# Substitutions in a Helical Minibinder for an SCP2 Domain-Containing Protein

The target is an SCP2 domain-containing protein from Alicyclobacillaceae.

Target sequence: METIDARTIFAGMKTQFDPSAAKGVNAKIVYELSGHDASSWTLSVQDGALDVCEGRDDGRVQAIVRMSSDDFVKVAMGKANPMTLFMTGKLKIEGDPFLAQKFQSFFKKPDNI

Starting minibinder, the first template: SLYEIYERQHREAKRVARRLEEEGSGRDRRKARELLAVFRLLRPAYAAADWIERRRRRRRRRQ

A model of the two together, with the target as the first chain:
């Protein structure tokens, strides 16, 4: 059984990005991961291009997701439910709900085959 | 698969958000919007993890 970490997940996000869906968009999303293996990640969408960088940019940020690194990995692996984490206060978000709706369209659905 | 898990969890969240919007105050409607935003902002993580797992499975089968 191979393990996965947050760095590997963020590194894989570019492969799932759809540039045509993000044309004309400028947005920054920050994921602040806390706990033992804490890290911060900035996704910058600039006119159809995605940049994924470790660290937090000083610029304007449209959305912030805050959760533990362990919970983030569990969620991505289907081993935790974000709704439970949100309702118990372990996952918090700030930001523009309209951007969140557009943001999901920039990425392919998980492969269903 | 991770796609099926994400979609099931997201559908459940949509049902909860609808209840909050129909029965709730302005605060409950904000919570509903935030709940949906949670899933939308985490979708890239599911997509990346699914791709990584499928690539690892394909690599193992070739050996």
């Amino acid at each position: 059984m191979e393990t996965i970490d947050a760095r590997t997940i963020f590194a894989g996000m570019k492969t799932q990005f759809d540039p045509s869906a993000a044309k004309g968009v400028n947005a920054k999303i920050v994921y602040e991961l806390s706990g033992h293996d804490a890290s911060s990640w900035t996704l910058s969408v600039q006119d159809g291009a995605l940049d994924v960088c470790e660290g937090r940019d000083d610029g304007r940020v449209q959305a912030i997701v805050r959760m533990s690194s362990d919970d983030f990995v569990k969620v991505a692996m289907g081993k935790a439910n974000p709704m439970t984490l949100f309702m118990t206060g372990k996952l918090k978000i700030e930001g523009d709900p309209f951007l969140a709706q557009k943001f999901q369209s920039f990425f392919k659905k998980p492969d269903n085959i | 698969s991770l796609y099926e898990i994400y979609e099931r969890q997201h559908r459940e969240a949509k049902r909860v958000a609808r209840r909050l919007e129909e029965e709730g105050s302005g605060r409950d409607r904000r919570k509903a919007r935030e709940l949906l935003a949670v899933f939308r902002l985490l979708r890239p993580a599911y997509a990346a993890a699914d791709w990584i797992e499928r690539r690892r499975r394909r690599r193992r089968r070739r050996q």

The structures described here, and the direction of every change in binding, were computed and have not been confirmed by measurement.

## 1. Glu12Asp and Ala49Leu

Glu12, on the binder's first helix, lay against the target's Met83. Ala49, on the second helix, touched the target's Ala76. The variant shortened the first side chain and enlarged the second. It ranked level with the template, which was kept. Asp12 nearly lost Met83, while Leu49 reached the target's Ile4, Ala76 and Met77. Contacts elsewhere also disappeared, including Arg60's salt bridge with the target's Glu2, so the added hydrophobic surface may simply have been offset.

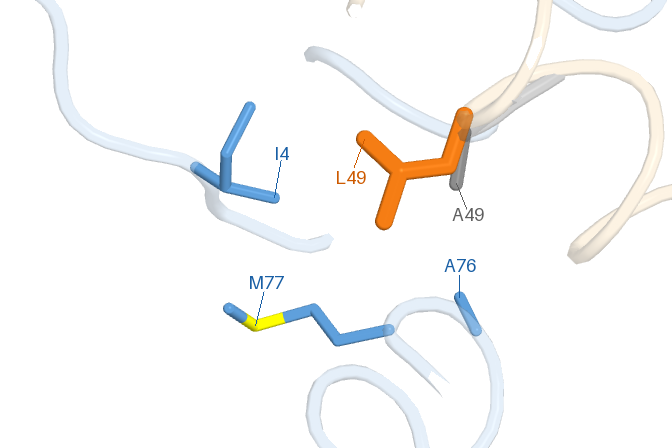
Ala49Leu, shown with the target's Ile4, Ala76 and Met77; the old side chain is gray, the new one orange and the target's residues blue. Only one of the repeated predictions is pictured each time, with dashes for its possible hydrogen bonds; the text follows the consensus of the predictions, so the two can differ.

## 2. Val16Leu and Phe39Ile

In the template, the binder's Val16 and Phe39 met at the target's Met83, and Phe39 also covered the target's Pro82. Both substitutions kept the side chains hydrophobic. No change in binding was predicted, and the template stood. Leu16 made only slight contact with Met83, and Ile39 kept Pro82 alone. A likely reason is that the replacements preserved the greasy character of this patch, even though individual contacts moved.

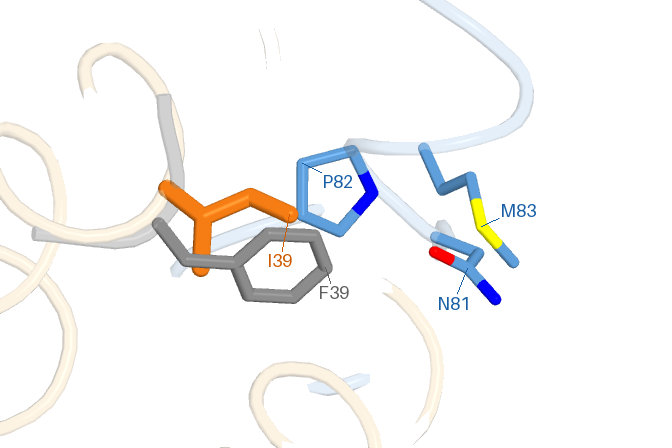
Phe39Ile beside the target's Asn81, Pro82 and Met83.

## 3. Ala37Val and Leu42Pro

Ala37 sat in the second helix, only grazing the target's Ile93 and Ala100. One turn further along, Leu42 packed against the target's Phe72 and Pro82. The variant was predicted to diminish binding severely, and the template was retained. Neither new residue could be placed reliably against the target. Proline disrupts the interior of a helix, so Leu42Pro is the likelier culprit, though the pair was not separated.

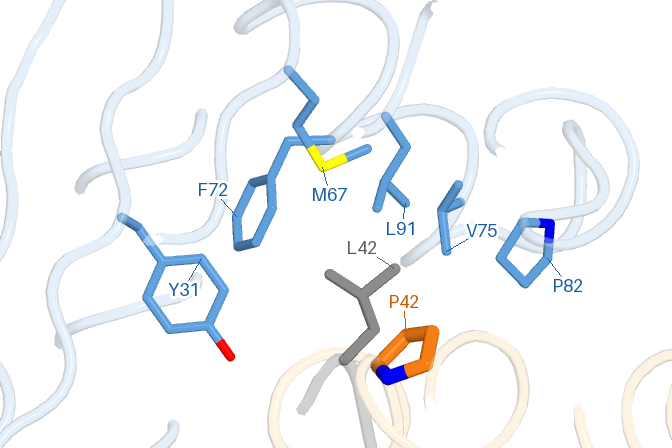
Leu42Pro, with the target's Tyr31, Met67, Phe72, Val75, Pro82 and Leu91.

## 4. Arg56Lys and Arg59Glu

Near the end of the second helix, the binder's Arg56 formed a salt bridge with the target's Glu2, and its side chain hydrogen-bonded to the backbone of the target's Thr3. Arg59 made only slight contact with Glu2. The variant was neither a better nor a poorer predicted binder, so the template did not change. Lys56 lost both polar interactions and merely brushed the target's Ile4; Glu59 had no lasting contact. This salt bridge apparently contributes little to the predicted ranking, perhaps because it lies near the chain's end.

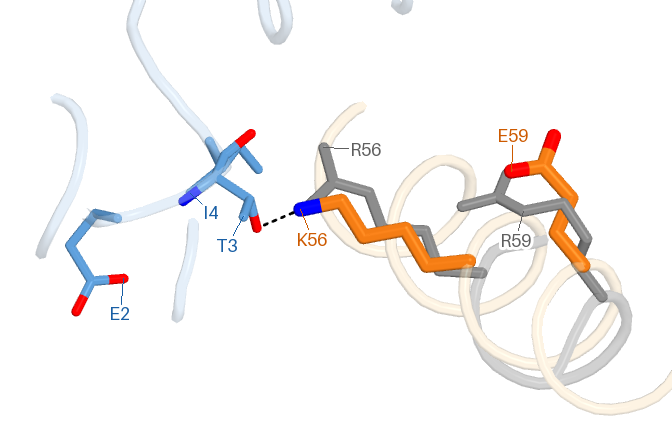
Arg56Lys and Arg59Glu near the target's Glu2, Thr3 and Ile4.

## 5. Ala37Gln and Ile52Val

This variant returned to Ala37, with its light contacts to the target's Ile93 and Ala100, and also trimmed Ile52, which packed on the target's Ile4 and Thr8. It ranked about equal to the template, which was carried on. Gln37 gained firmer contact with Ile93 and Ala100 and added the target's Pro97, while Val52 kept both of its partners. Glutamine is long enough to span this surface, but its polar end may gain little from hydrophobic neighbors.

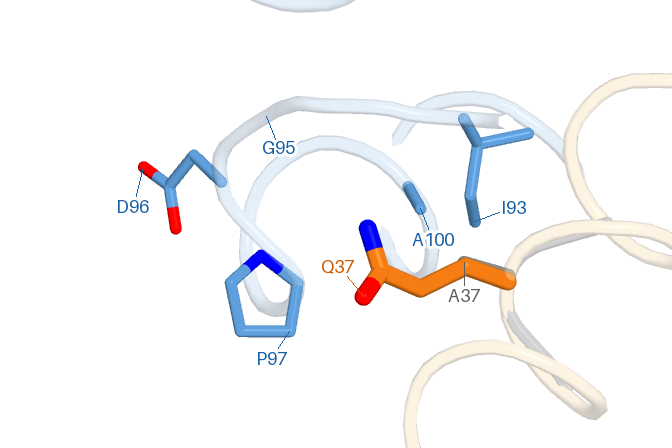
Ala37Gln facing the target's Ile93, Gly95, Asp96, Pro97 and Ala100.

## 6. Tyr3Met and His10Tyr

Both positions lie on the first helix. Tyr3 packed on the target's Lys109 and Pro110, whereas His10 scarcely met the target's Gln104. The variant was expected to help binding, and it became the new template. The contacts do not explain why: Met3 lost its steady partners, and Tyr10 touched Gln104 no more firmly than histidine had. The benefit belongs to the pair, since neither substitution was tried alone.

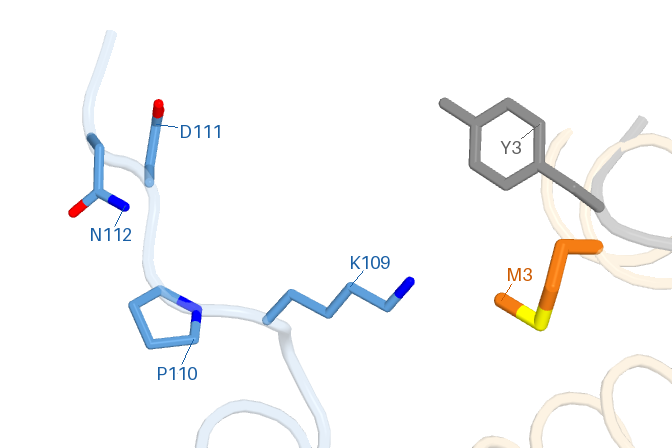
Tyr3Met, drawn with the target's Lys109, Pro110, Asp111 and Asn112.

## 7. Leu35Lys and Ala45Gln

Leu35 of the binder's second helix was buried against the target's Met83 and Phe86; Ala45 rested on the target's Phe72. The substitutions placed a charged side chain at the first position and a polar one at the second. A large loss of binding was predicted, and the template from the previous trial remained. Lys35 gave up Phe86. Gln45 kept Phe72, gained Ala76 and hydrogen-bonded to the backbone of Phe72. Those gains did not compensate, probably because a lysine charge is costly among hydrophobic side chains.

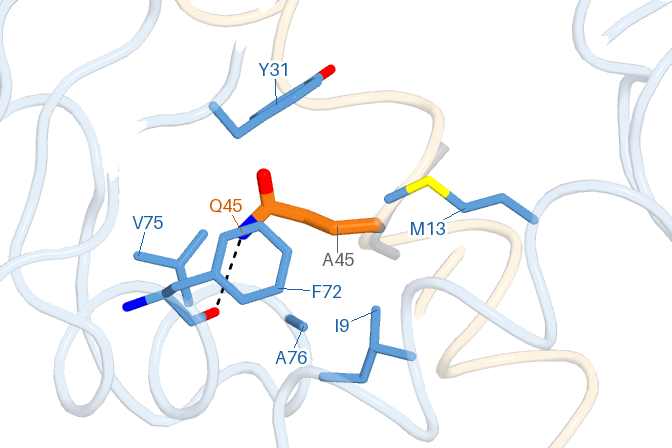
Ala45Gln, with the target's Ile9, Met13, Tyr31, Phe72, Val75 and Ala76.

## 8. Leu35Glu and Arg43Met

Here Leu35, still packed on the target's Met83 and Phe86, was exchanged for an acid, and Arg43, which lay against the target's Gln104, for a neutral methionine. The variant ranked worse, leaving the template in place. Both new residues nevertheless kept their predecessors' partners. The contact pattern therefore hides the problem, which may be the burden of a negative charge beside Met83 and Phe86.

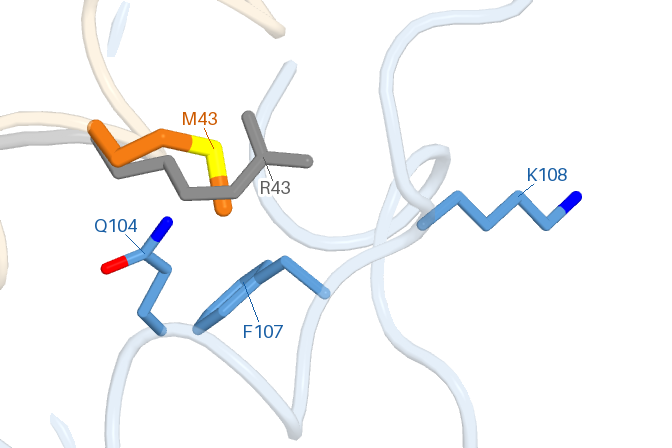
Arg43Met near the target's Gln104, Phe107 and Lys108.

## 9. Glu12Asn and Val16Ser

Glu12 and Val16, one helical turn apart, both leaned on the target's Met83. Their replacements were smaller, and both were polar. Predicted binding held steady, and the template was unchanged. Asn12 and Ser16 each made only marginal contact with Met83, and Gln9's side chain lost its hydrogen bond to the backbone of the target's Ala80. This edge of the interface seems to depend little on side-chain size.

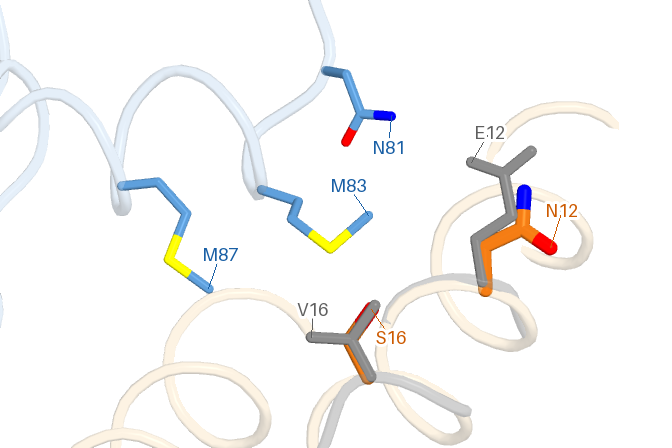
Val16Ser and Glu12Asn around the target's Asn81, Met83 and Met87.

## 10. Leu35Phe and Pro44Ala

Leu35 again touched the target's Met83 and Phe86, while Pro44 filled a space beside the target's Met13, Phe103 and Phe107. The variant introduced an aromatic ring at one site and removed bulk from the other. It was a poorer predicted binder, and the template stayed. Phe35 extended to the target's Met87, but Ala44 lost Phe103. Phenylalanine may be too large for the space leucine occupied, although the smaller Ala44 could equally account for the loss.

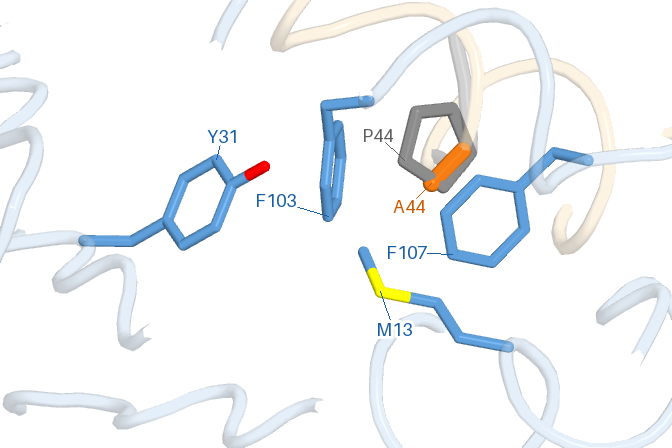
Pro44Ala, with the target's Met13, Tyr31, Phe103 and Phe107.

## 11. Ala37Gln and Leu42Lys

Glutamine was paired this time with a lysine at position 42, where leucine packed on the target's Phe72 and Pro82. This combination was predicted to hurt binding, and the template was kept. Gln37 made the same contacts with the target's Ile93, Pro97 and Ala100 as before. Lys42 kept Phe72, gained Met67 and Val75, and lost Pro82. Since Ala37Gln had been neutral in other company, suspicion falls on lysine's charge in a hydrophobic setting.

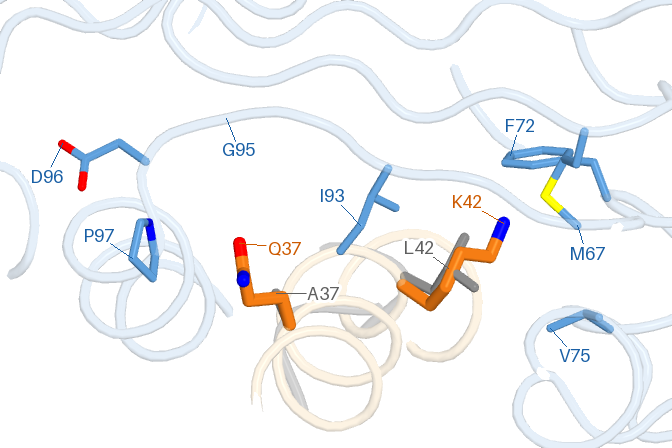
Leu42Lys and Ala37Gln, with the target's Met67, Phe72, Val75, Ile93, Gly95, Asp96 and Pro97.

## 12. Phe39Leu and Trp51Ser

Phe39 covered the target's Pro82 and Met83, and Trp51 lay across the target's Thr15 and Gln16. Both aromatic rings were removed. The variant matched the template in predicted binding and did not replace it. Leu39 kept Pro82, as isoleucine had, and Ser51 exchanged tryptophan's packing for a hydrogen bond to Gln16. Neither ring appears essential, perhaps because both sites retained some suitable contact.

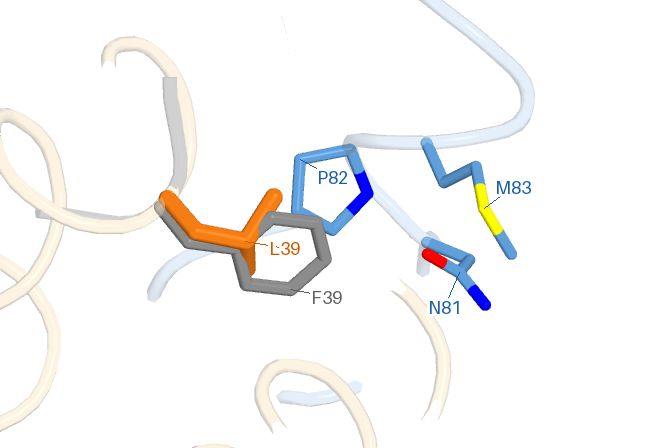
Phe39Leu against the target's Asn81, Pro82 and Met83.

## 13. Leu2Trp and Leu35Tyr

Leu2, near the start of the first helix, packed on the target's Met77; Leu35 held its place against the target's Met83 and Phe86. Both gave way to larger aromatic residues. Binding was predicted to fall sharply, so the template survived. Trp2 still met Met77, and Tyr35 added Met87 to its partners, yet other binder residues lost contacts, including Lys31 with Phe86. The added bulk may have disturbed the surrounding packing, but the two substitutions cannot be told apart.

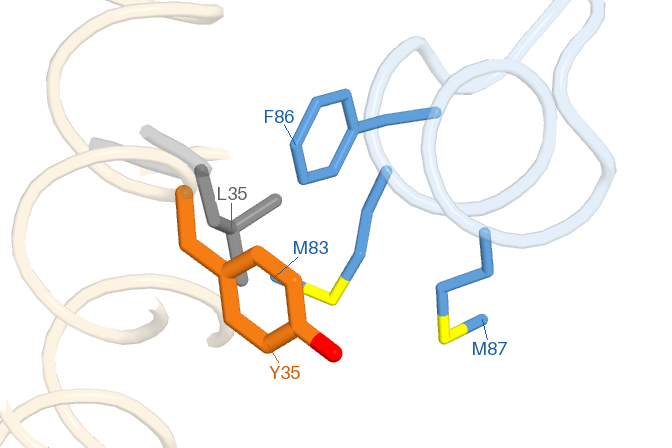
Leu35Tyr beside the target's Met83, Phe86 and Met87.

## 14. Leu42Ile and Ile52Val

The binder's Leu42, on the target's Phe72 and Pro82, and Ile52, on the target's Ile4 and Thr8, were replaced by similar hydrophobic residues. The predicted ranking barely moved, and the template remained. Ile42 kept Phe72 but not Pro82; Val52 kept both partners. Conserving hydrophobic character probably explains the tolerance, in contrast to the lysine tried at position 42.

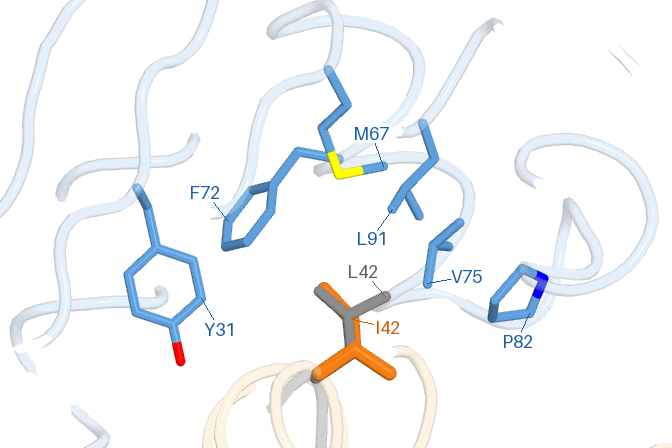
Leu42Ile, with the target's Tyr31, Met67, Phe72, Val75, Pro82 and Leu91.

## 15. Ala37Met and Leu41Ile

Ala37 still had only light contact with the target's Ile93 and Ala100. Leu41 was well buried among the target's Ile29, Val65, Ile93, Ala100 and Phe103, and its backbone hydrogen-bonded to Tyr31. The variant was predicted to boost binding and became the template. Met37 packed on Ile93, Gly95, Asp96, Pro97 and Ala100, while Ile41 kept its predecessor's contacts and added packing on Tyr31. Met37's long hydrophobic side chain is the more visible gain, though the credit remains shared.

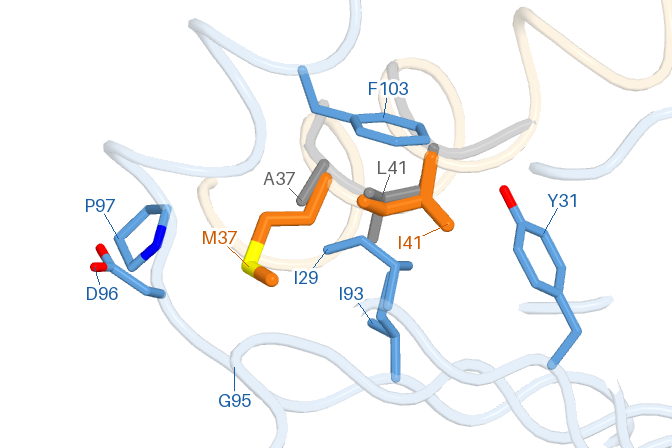
Leu41Ile and Ala37Met, with the target's Ile29, Tyr31, Ile93, Gly95, Asp96, Pro97 and Phe103.

## 16. Val38Ala and Glu53Val

Val38 packed on the target's Phe86, Leu91 and Ile93, and Glu53 on the target's Met1 and Met77. The first substitution removed bulk; the second replaced a charge with a hydrophobic group. Neither benefit nor harm was predicted, and the template was retained. Ala38 kept only Leu91, and Val53 only Met77. Met37 and Leu42 of the binder picked up new contacts, which may have compensated.

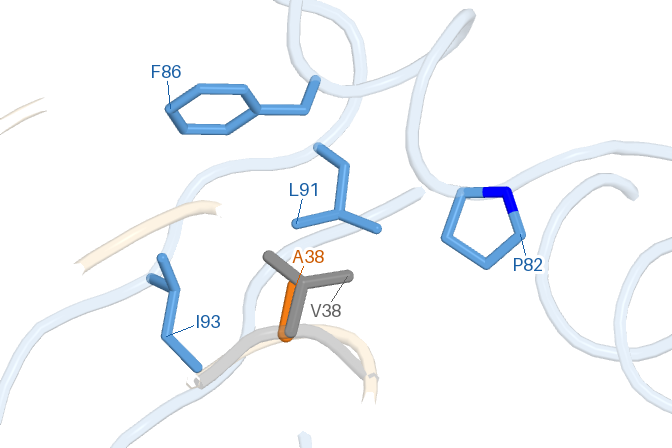
Val38Ala near the target's Pro82, Phe86, Leu91 and Ile93.

## 17. Leu2Pro and Ala48Val

Leu2 touched the target's Met77, while Ala48 fitted against the target's Ile9, Gly12 and Met13. The variant ranked on a par with the template and was not carried forward. Pro2 and Val48 preserved all of these contacts, though Ile52 lost Thr8. Proline is usually easier to accommodate near a helix's beginning than in its middle, which may explain why it did no predicted harm here.

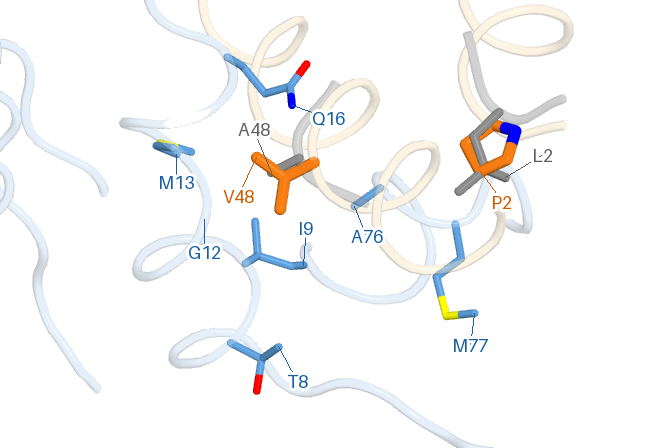
Ala48Val and Leu2Pro, with the target's Thr8, Ile9, Gly12, Met13, Gln16, Ala76 and Met77.

## The resulting design

The best predicted binder was the variant combining Tyr3Met, His10Tyr, Ala37Met and Leu41Ile. It ranked far better than the starting design.

Final sequence: SLMEIYERQYREAKRVARRLEEEGSGRDRRKARELLMVFRILRPAYAAADWIERRRRRRRRRQ

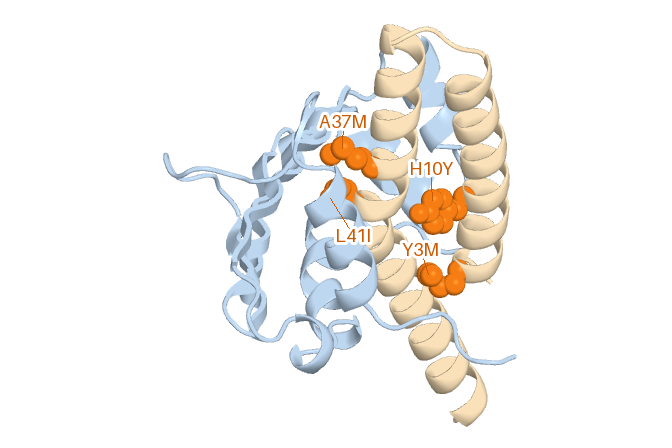
The whole final complex, with the target pale blue, the binder pale orange and the side chains that differ from the start as orange spheres.

## What this target wants from a binder

The predictions favor a second helix that presents a continuous hydrophobic face. At its center, position 35 should stay leucine: lysine, glutamate, phenylalanine and tyrosine all accompanied losses against the target's Met83 and Phe86, although each arrived with another substitution. Position 42 wants an aliphatic residue near the target's Phe72. Isoleucine was tolerated there, whereas variants with lysine or proline ranked worse.

Position 37 appears to reward a long, hydrophobic side chain that can cover the target's Ile93, Pro97 and Ala100. Methionine appeared in an improved variant, while glutamine made similar contacts without a predicted gain. Isoleucine suits position 41, among the target's Ile29, Val65 and Phe103, but its contribution was never separated from that of Met37. On the first helix, Met3 and Tyr10 are favored as a pair, for reasons the contacts leave open.

Other positions are more forgiving. Smaller residues were tolerated at 12, 38 and 51, both leucine and serine at 16, and aliphatic residues at 39. Losing Arg56's salt bridge with the target's Glu2 carried no predicted penalty. The main things to avoid are charge within the hydrophobic center, extra aromatic bulk at position 35 and proline in the middle of the second helix.